# Substitutions in a minibinder against an unannotated Actinomycetota protein

The target was an unannotated protein from Actinomycetota, possibly just one domain of it.

Target sequence: MTLKWASSLDGRAAANDGTSKWISGPESRADSHLRRSNVDAILVGTGTVLADDPELTARKPDGTLYEHQPLRVVIGESELPASARVFNSDAETVHLRTHSLHGVLAALWQEDVKHVWVEGGPTVASNFARLGLVDEYLVYLAPTLLGGARTAIADLGVTTMTEAKSLDFVEIKQLGADILIRATERGN

Starting binder sequence: QSLTERVEAIKEALERAFPGESEVVEEAIQVIREFGEDADEEEIIEIVRVHIVLRRYRERRRRRRRQ

Structure prediction before any mutation:
């Protein structure tokens, strides 16, 4: 399972007024869309659908769809409007009305949906990380400072440094003005 | 009460809720037994439903590849 986010250098997903377009530059967005085209599923919470109305498709830089579109997985109990862009005809979508993250990943695996790419929001992202379910972190860092309270990752339940999740950087790459970091959990 | 005992206790309810899906139900139960020790009846039913939804997606995807 890959956990992906984009943030300001100081770890924010949005300005205090809620605006977030565009934290990452076009090269970072092109890289993420190429990676989406190579996974089995993209997963978000219902909160992200309600807040951002995302399409969650994989598009080439010219705006056309890649041939492979991952399954769009929405998790959570909230009702979603039928008009949400995530339900359009560009790719298949399932809404799984559950809050069992282990159960969802196990069911996806059983049904040959093996590479799951999680795009958040911050609460869903933190819950996957808190439960130790993340194999790979993929972070796009923009060269900007936002400050404020709108963090890219929510509470992980870490209260002391001995509880911190230690990572190893396995790839660091410049993407236009941004930096891509790929990381894995340190083996204990 | 163990997860296995809870699942056996509700097996009739699962078969009523998901008629004609016995194979997928049994496969979902095996997955739930592996890590769902704290799951209650509602969570078990939710996860069985998740497996059924995803099985149907997999079957549609396999048909499209053959066409």
């Amino acid at each position: 399972m890959t956990l992906k986010w984009a943030s300001s250098l100081d770890g924010r997903a949005a300005a205090n007024d809620g605006t977030s377009k565009w934290i990452s530059g076009p090269e970072s967005r092109a890289d993420s869309h190429l990676r989406r085209s190579n996974v089995d599923a993209i997963l978000v919470g219902t909160g992200t659908v309600l807040a951002d109305d995302p399409e969650l498709t994989a598009r080439k830089p010219d705006g056309t769809l890649y041939e492979h579109q991952p399954l769009r997985v929405v998790i959570g109990e909230s009702e979603l409007p039928a008009s949400a862009r995530v339900f359009n005809s560009d790719a298949e979508t399932v809404h799984l009305r559950t809050h069992s993250l282990h159960g969802v990943l196990a069911a996806l695996w059983q049904e040959d949906v093996k590479h799951v790419w999680v795009e958040g929001g911050p609460t869903v992202a933190s819950n996957f990380a808190r439960l130790g379910l993340v194999d790979e972190y993929l972070v796009y860092l923009a060269p900007t400072l936002l400050g404020g309270a709108r963090t890219a990752i929510a509470d992980l339940g870490v209260t002391t440094m001995t509880e911190a999740k230690s990572l190893d950087f396995v790839e660091i790459k410049q993407l236009g003005a941004d930096i891509l970091i790929r990381a894995t959990e340190r083996g204990n | 009460q163990s997860l296995t005992e809870r699942v056996e206790a509700i097996k009739e309810a699962l078969e009523r809720a998901f008629p004609g899906e016995s194979e997928v139900v049994e496969e979902a139960i095996q997955v739930i037994r592996e890590f769902g020790e704290d799951a209650d009846e509602e969570e078990i039913i939710e996860i069985v439903r998740v497996h059924i939804v995803l099985r149907r997606y997999r079957e549609r995807r396999r048909r499209r590849r053959r066409q």

Every structure and binding outcome here was predicted by a computer model, and none was measured.

## Helix 3 opposite the target's Glu92 and Glu111

The first mutant was R60K, on the binder's third helix, where Arg60 formed a salt bridge with Glu92 in a target loop. It ranked lower than the starting design. Lys60 kept the salt bridge and packed against Glu92, with small contact shifts elsewhere. Since the charge was preserved, arginine's broader, forked tip may have suited this glutamate better than lysine's single amino group.

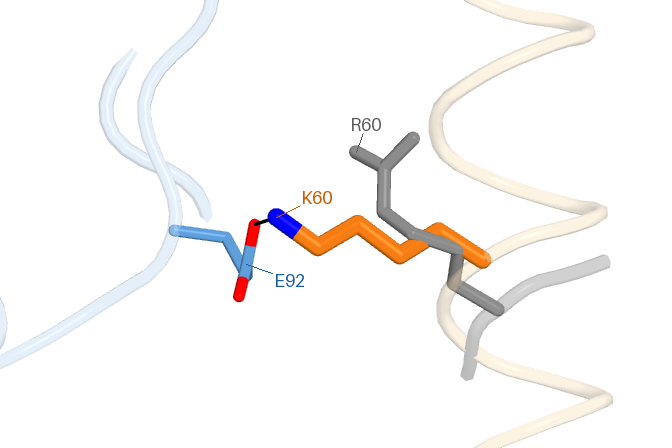
R60K beside target Glu92, with the old side chain in gray, the new one in orange and target residues in blue. Only one of the repeated predictions is pictured each time, with dashes for its possible hydrogen bonds; the text follows the consensus of the predictions, so the two can differ.

R55N replaced a binder arginine on the same helix that lay against the target's helical Glu111 and paired with its charge. The result was a predicted loss. The model could not place this mutant with confidence, so its contacts were unknown. Asparagine is short and neutral, and probably could not stand in for the salt bridge.

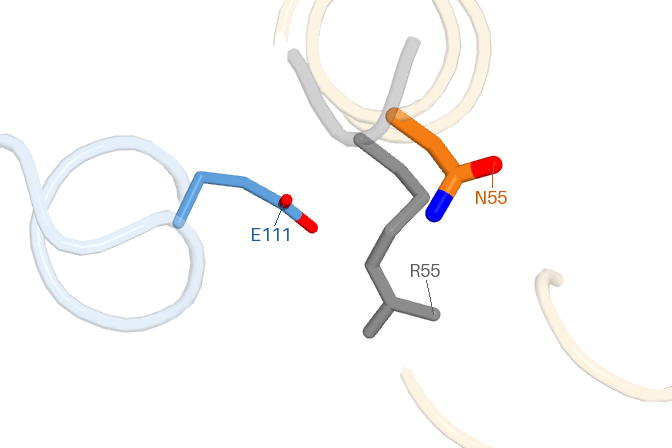
R55N with target Glu111.

## Helix 3 opposite the target's Ser100 and Gly103

I47R changed the binder's Ile47, which rested on the target's Ser100 and Gly103, where a loop led into a helix. This mutant was far less likely to bind, by the model, and no reliable bound structure emerged. Glycine has no side chain and lets a neighbouring helix come close, so a long, charged arginine may have had too little room.

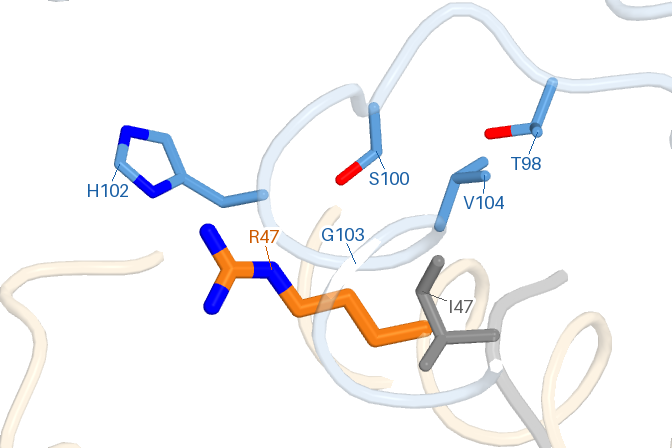
I47R among target Thr98, Ser100, His102, Gly103 and Val104.

I47P put proline in place of the same isoleucine over Ser100 and Gly103. It too ranked far lower, again without a trustworthy placement. Proline lacks the backbone NH needed for helical hydrogen bonding and may have distorted helix 3. Both results suggested a need for a compact, nonpolar side chain on a regular helix.

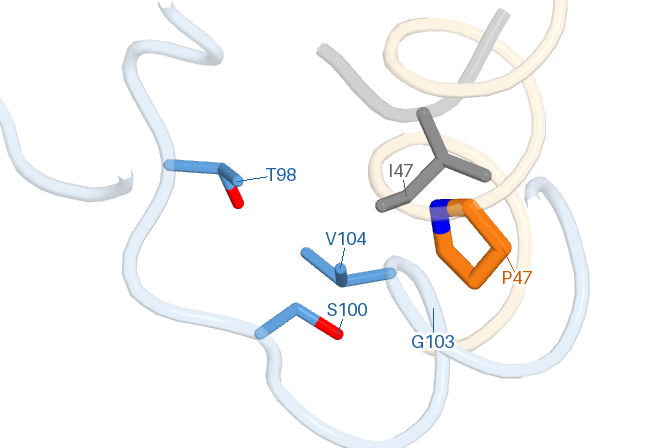
I47P near target Thr98, Ser100, Gly103 and Val104.

## Helix 2 and the arginines facing the target's Glu111

I29L altered a residue in the binder's second helix that had no consistent contact with the target. It gave a predicted gain and became the best design so far. Leu29 made no consistent contact either, so the interface offered no explanation. Leucine generally favors helices more than isoleucine does, and it may have helped the binder's own fold.

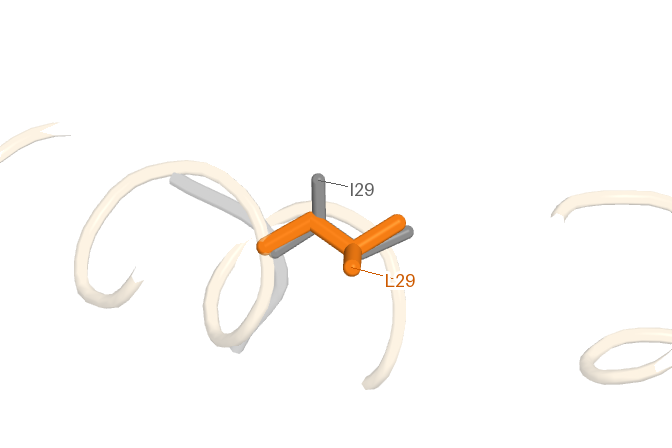
I29L, with no target residue near enough to be drawn.

On the I29L background, R58M replaced the binder's Arg58, which packed against target Glu111 and formed a salt bridge with it. The substitution was predicted to weaken binding. Met58 still touched Glu111, without the charge pairing. Elsewhere, the binder's Tyr57 and Arg61 gained interactions with target Glu92, while its His51 left Gln110 and its Val53 left Val94. Accommodating a long nonpolar chain beside Glu111 may have shifted the helix, though the contacts did not single out a cause.

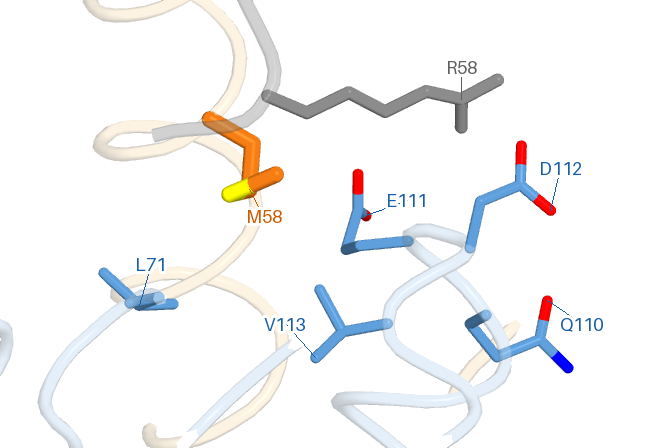
R58M with target Leu71, Gln110, Glu111, Asp112 and Val113.

R55I exchanged the binder's Arg55, with its packing and salt bridge to Glu111, for a branched hydrophobic residue. It ranked below the best design so far. Ile55 only grazed the glutamate. The binder's Leu54 picked up the target's Val94 and Leu96, but that apparently did not make up for the missing charge pair.

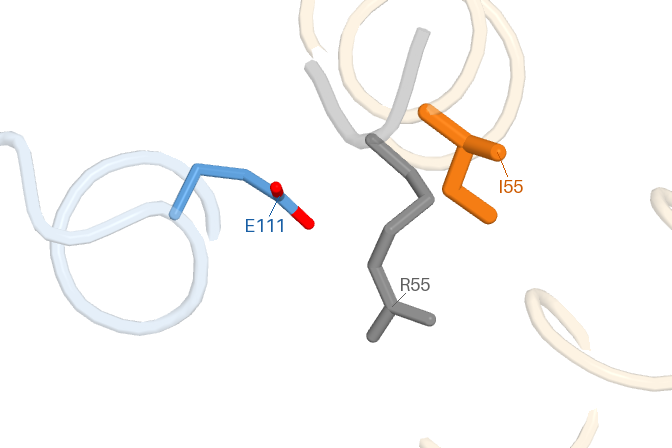
R55I next to target Glu111.

R58A cut the binder's Arg58 back to a methyl group, removing the side chain that had lain along Glu111 and paired with it. This was expected to help, and I29L/R58A became the best design so far. Ala58 still packed against Glu111, and the binder's Arg61 now hydrogen-bonded to that residue's backbone. The salt bridge from position 58 was evidently dispensable. Methionine and alanine both removed it, so their opposite outcomes may have come down to size, with small, helix-favoring alanine allowing a closer fit.

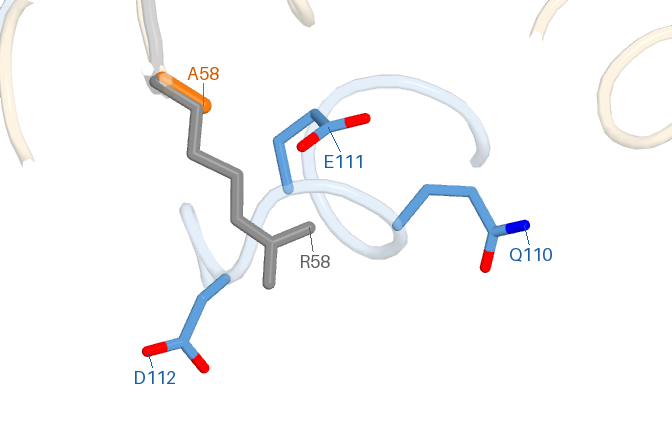
R58A alongside target Gln110, Glu111 and Asp112.

With both substitutions carried forward, R55E reversed the charge of the binder's Arg55, still the salt-bridge partner of Glu111. The mutant was less likely to bind, by the model. Glu55 sat close to the target glutamate, so an attraction had probably turned into a repulsion. No other contacts changed.

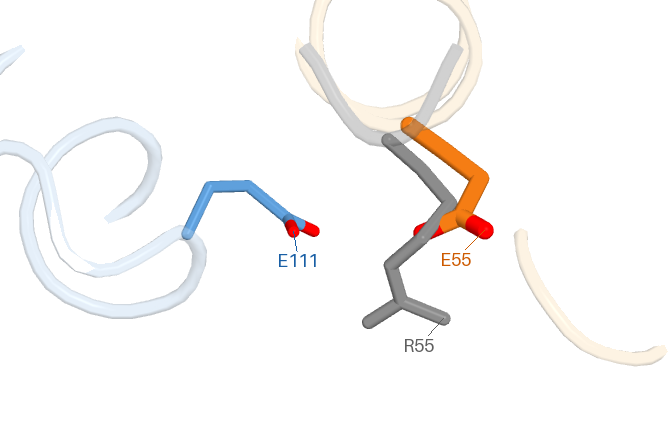
R55E facing target Glu111.

R55L offered leucine in place of that same arginine and its charge pair with Glu111. The predicted loss was large. Leu55 packed against the glutamate without a salt bridge, and the binder's Ile47 lost touch with target Ser100. The contacts did not explain why the drop was so steep. Still, polar, acidic and hydrophobic replacements had all ranked lower, which pointed to the positive charge as the useful feature at position 55.

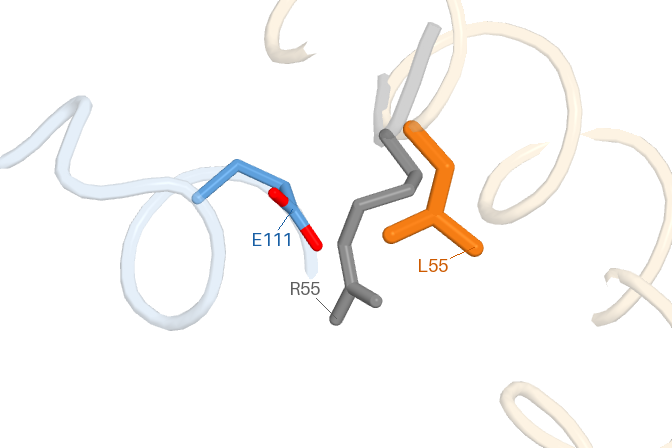
R55L against target Glu111.

## Helix 3 across the target's helix and strands

H51F changed the binder's His51, which at this stage touched only Ala107 on the target helix. It was predicted to strengthen binding, making I29L/H51F/R58A the best design so far. Phe51 covered Ala106, Ala107 and Gln110. Alanines leave a low, nonpolar surface on a helix, and a phenyl ring probably covered it better than the smaller, more polar imidazole.

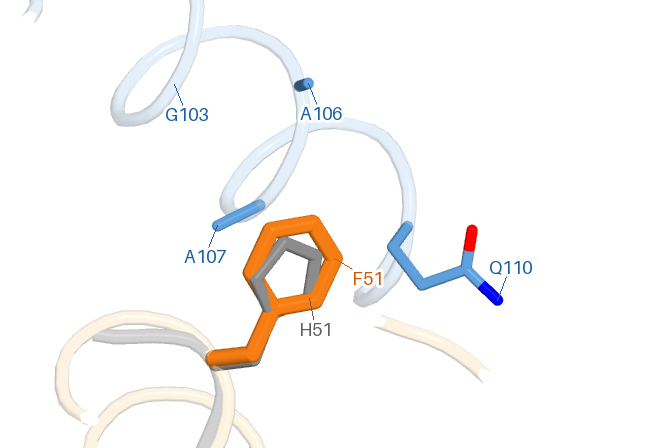
H51F over target Gly103, Ala106, Ala107 and Gln110.

In that design, Y57F removed the hydroxyl from the binder's Tyr57, which lay against the target's strand residue Leu71 and loop residue Glu92. The mutant ranked lower. Phe57 kept both contacts and added Val94, but its neighbours rearranged. Binder Val53 lost Val94, Arg60 lost its salt bridge to Glu92, and Arg61 traded its hydrogen bond to the Glu111 backbone for a salt bridge with Glu92. Tyrosine may have held a position that suited the surrounding polar interactions.

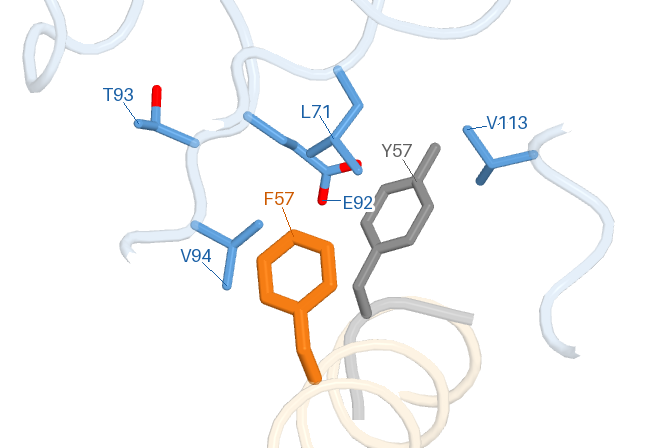
Y57F among target Leu71, Glu92, Thr93, Val94 and Val113.

V53R replaced the binder's Val53, which sat on Val94 and Leu96 of a target strand. The substitution was expected to hurt. Arg53 retained Leu96 but no longer touched Val94, and it found no salt bridge. A small hydrophobic side chain seemed the better match for this greasy patch, which gave a charged group little in return.

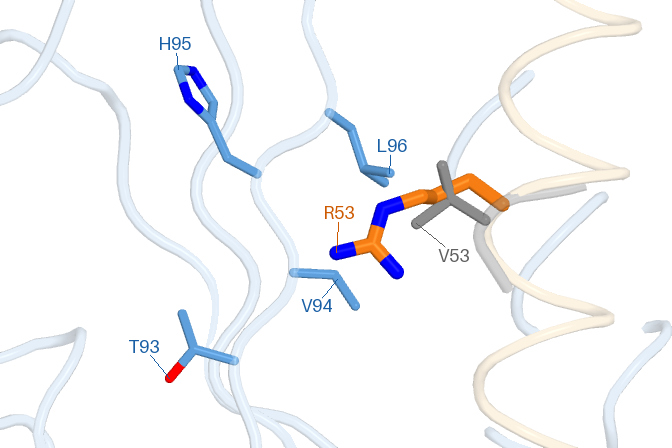
V53R beside target Thr93, Val94, His95 and Leu96.

## The edges of helix 3 and its hydrophobic centre

R62E reversed the charge of the binder's Arg62, which only brushed target Glu111. The ranking was essentially unchanged, and the substitution was not kept. Glu62 had no lasting contact with the target. Position 62 probably lay too far out for its charge to matter, unlike position 55, where the same swap had ranked lower.

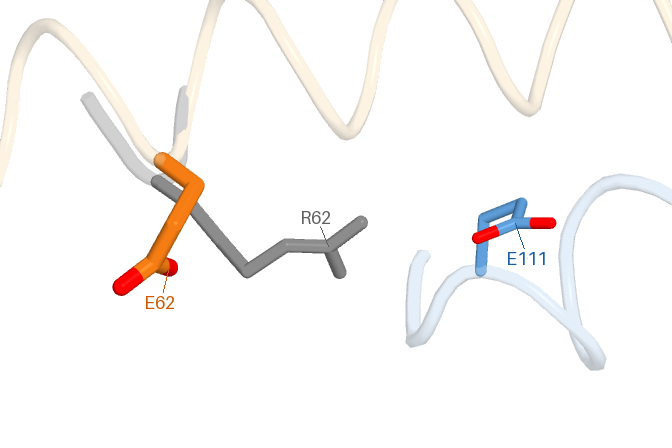
R62E in the vicinity of target Glu111.

Y57H put a smaller, polar ring in place of the binder's Tyr57 against Leu71 and Glu92. This brought a predicted loss. His57 touched Leu71, Glu92 and Val94 and even hydrogen-bonded to Glu92. As with phenylalanine, however, the binder lost the Val53 contact with Val94, the Arg60 salt bridge and the Arg61 backbone hydrogen bond. Both shorter rings had moved onto Val94, suggesting that tyrosine's full shape helped keep its neighbours in place.

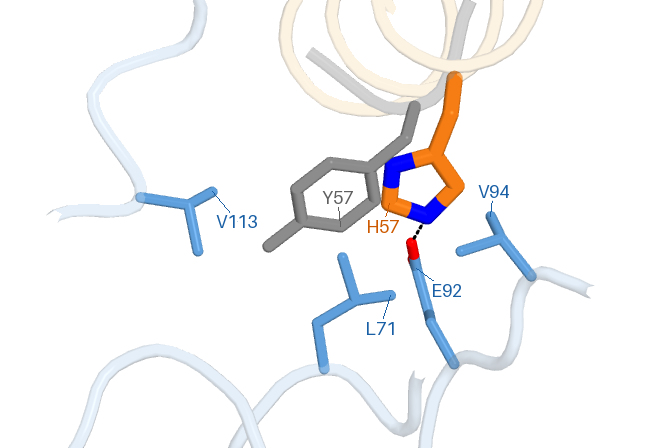
Y57H with target Leu71, Glu92, Val94 and Val113.

E46D shortened the binder's Glu46, which packed against and hydrogen-bonded to the target's Thr98 while lying near the like-charged Glu77. Predicted binding stayed about the same, so glutamate was retained. Asp46 lost the Thr98 interactions and remained close to Glu77. Those interactions probably contributed little, as is common at an edge where water competes for hydrogen bonds.

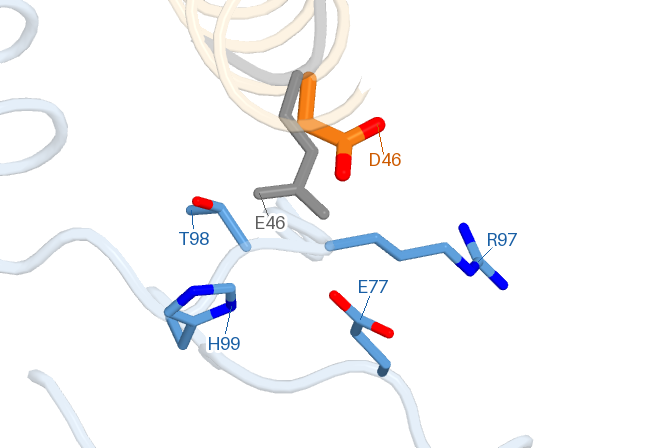
E46D near target Glu77, Arg97, Thr98 and His99.

L54F enlarged the binder's Leu54, which was seated between Leu96 on the target strand and Ala107 and Leu108 on the target helix. It ranked far lower than the best design so far. Phe54 kept those contacts and also reached Leu71, Val73, Val94 and Glu111, while the binder's Val53 came off Leu96. The ring was probably too bulky for this recess and displaced the helix. Touching more of the target did not mean fitting it better.

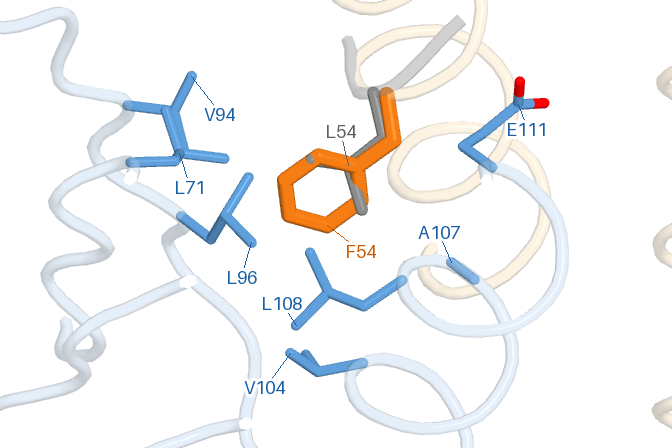
L54F surrounded by target Leu71, Val94, Leu96, Val104, Ala107, Leu108 and Glu111.

## What the predictions favor against this target

The overall best design was I29L/H51F/R58A. It ranked far higher than the starting binder, and its interface was modelled with confidence.

Final binder sequence: QSLTERVEAIKEALERAFPGESEVVEEALQVIREFGEDADEEEIIEIVRVFIVLRRYAERRRRRRRQ

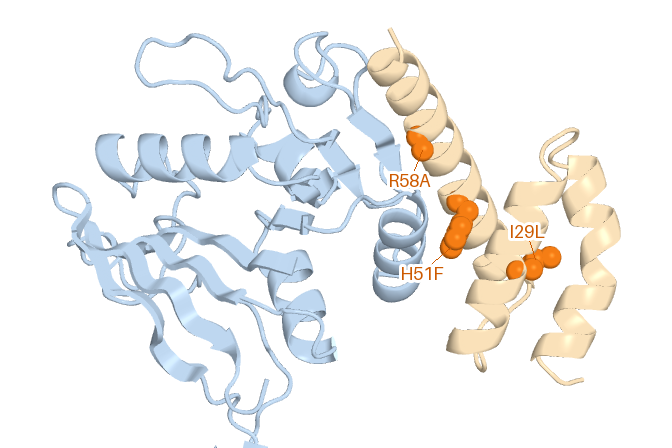
The whole final complex, with the target in pale blue, the binder in pale orange and the side chains that differ from the start as orange spheres.

Binder helix 3 carried the interface, and the predictions favored nonpolar side chains sized to each spot along it. Ile47 suited the target's Ser100 and Gly103, Val53 suited Val94 and Leu96, and Leu54 fitted among Leu96, Ala107 and Leu108. Val50 lay on Leu96 and Thr98 but was never varied. An aromatic ring was favored at position 51, over Ala106, Ala107 and Gln110, and tyrosine was preferred at 57, against Leu71 and Glu92.

Around that core, the model favored arginine at binder position 55 for the target's Glu111 and at 60 for Glu92, with a small residue at 58. Arg61 bonded to the Glu111 backbone and Arg64 paired with Glu92, though neither was tested by substitution. Away from the interface, leucine was preferred at 29, while positions 46 and 62 tolerated the changes tried.

The predictions argued against arginine at 47 or 53, proline at 47, a bulky ring at 54, methionine at 58, shorter rings at 57, lysine at 60 and giving up the positive charge at 55.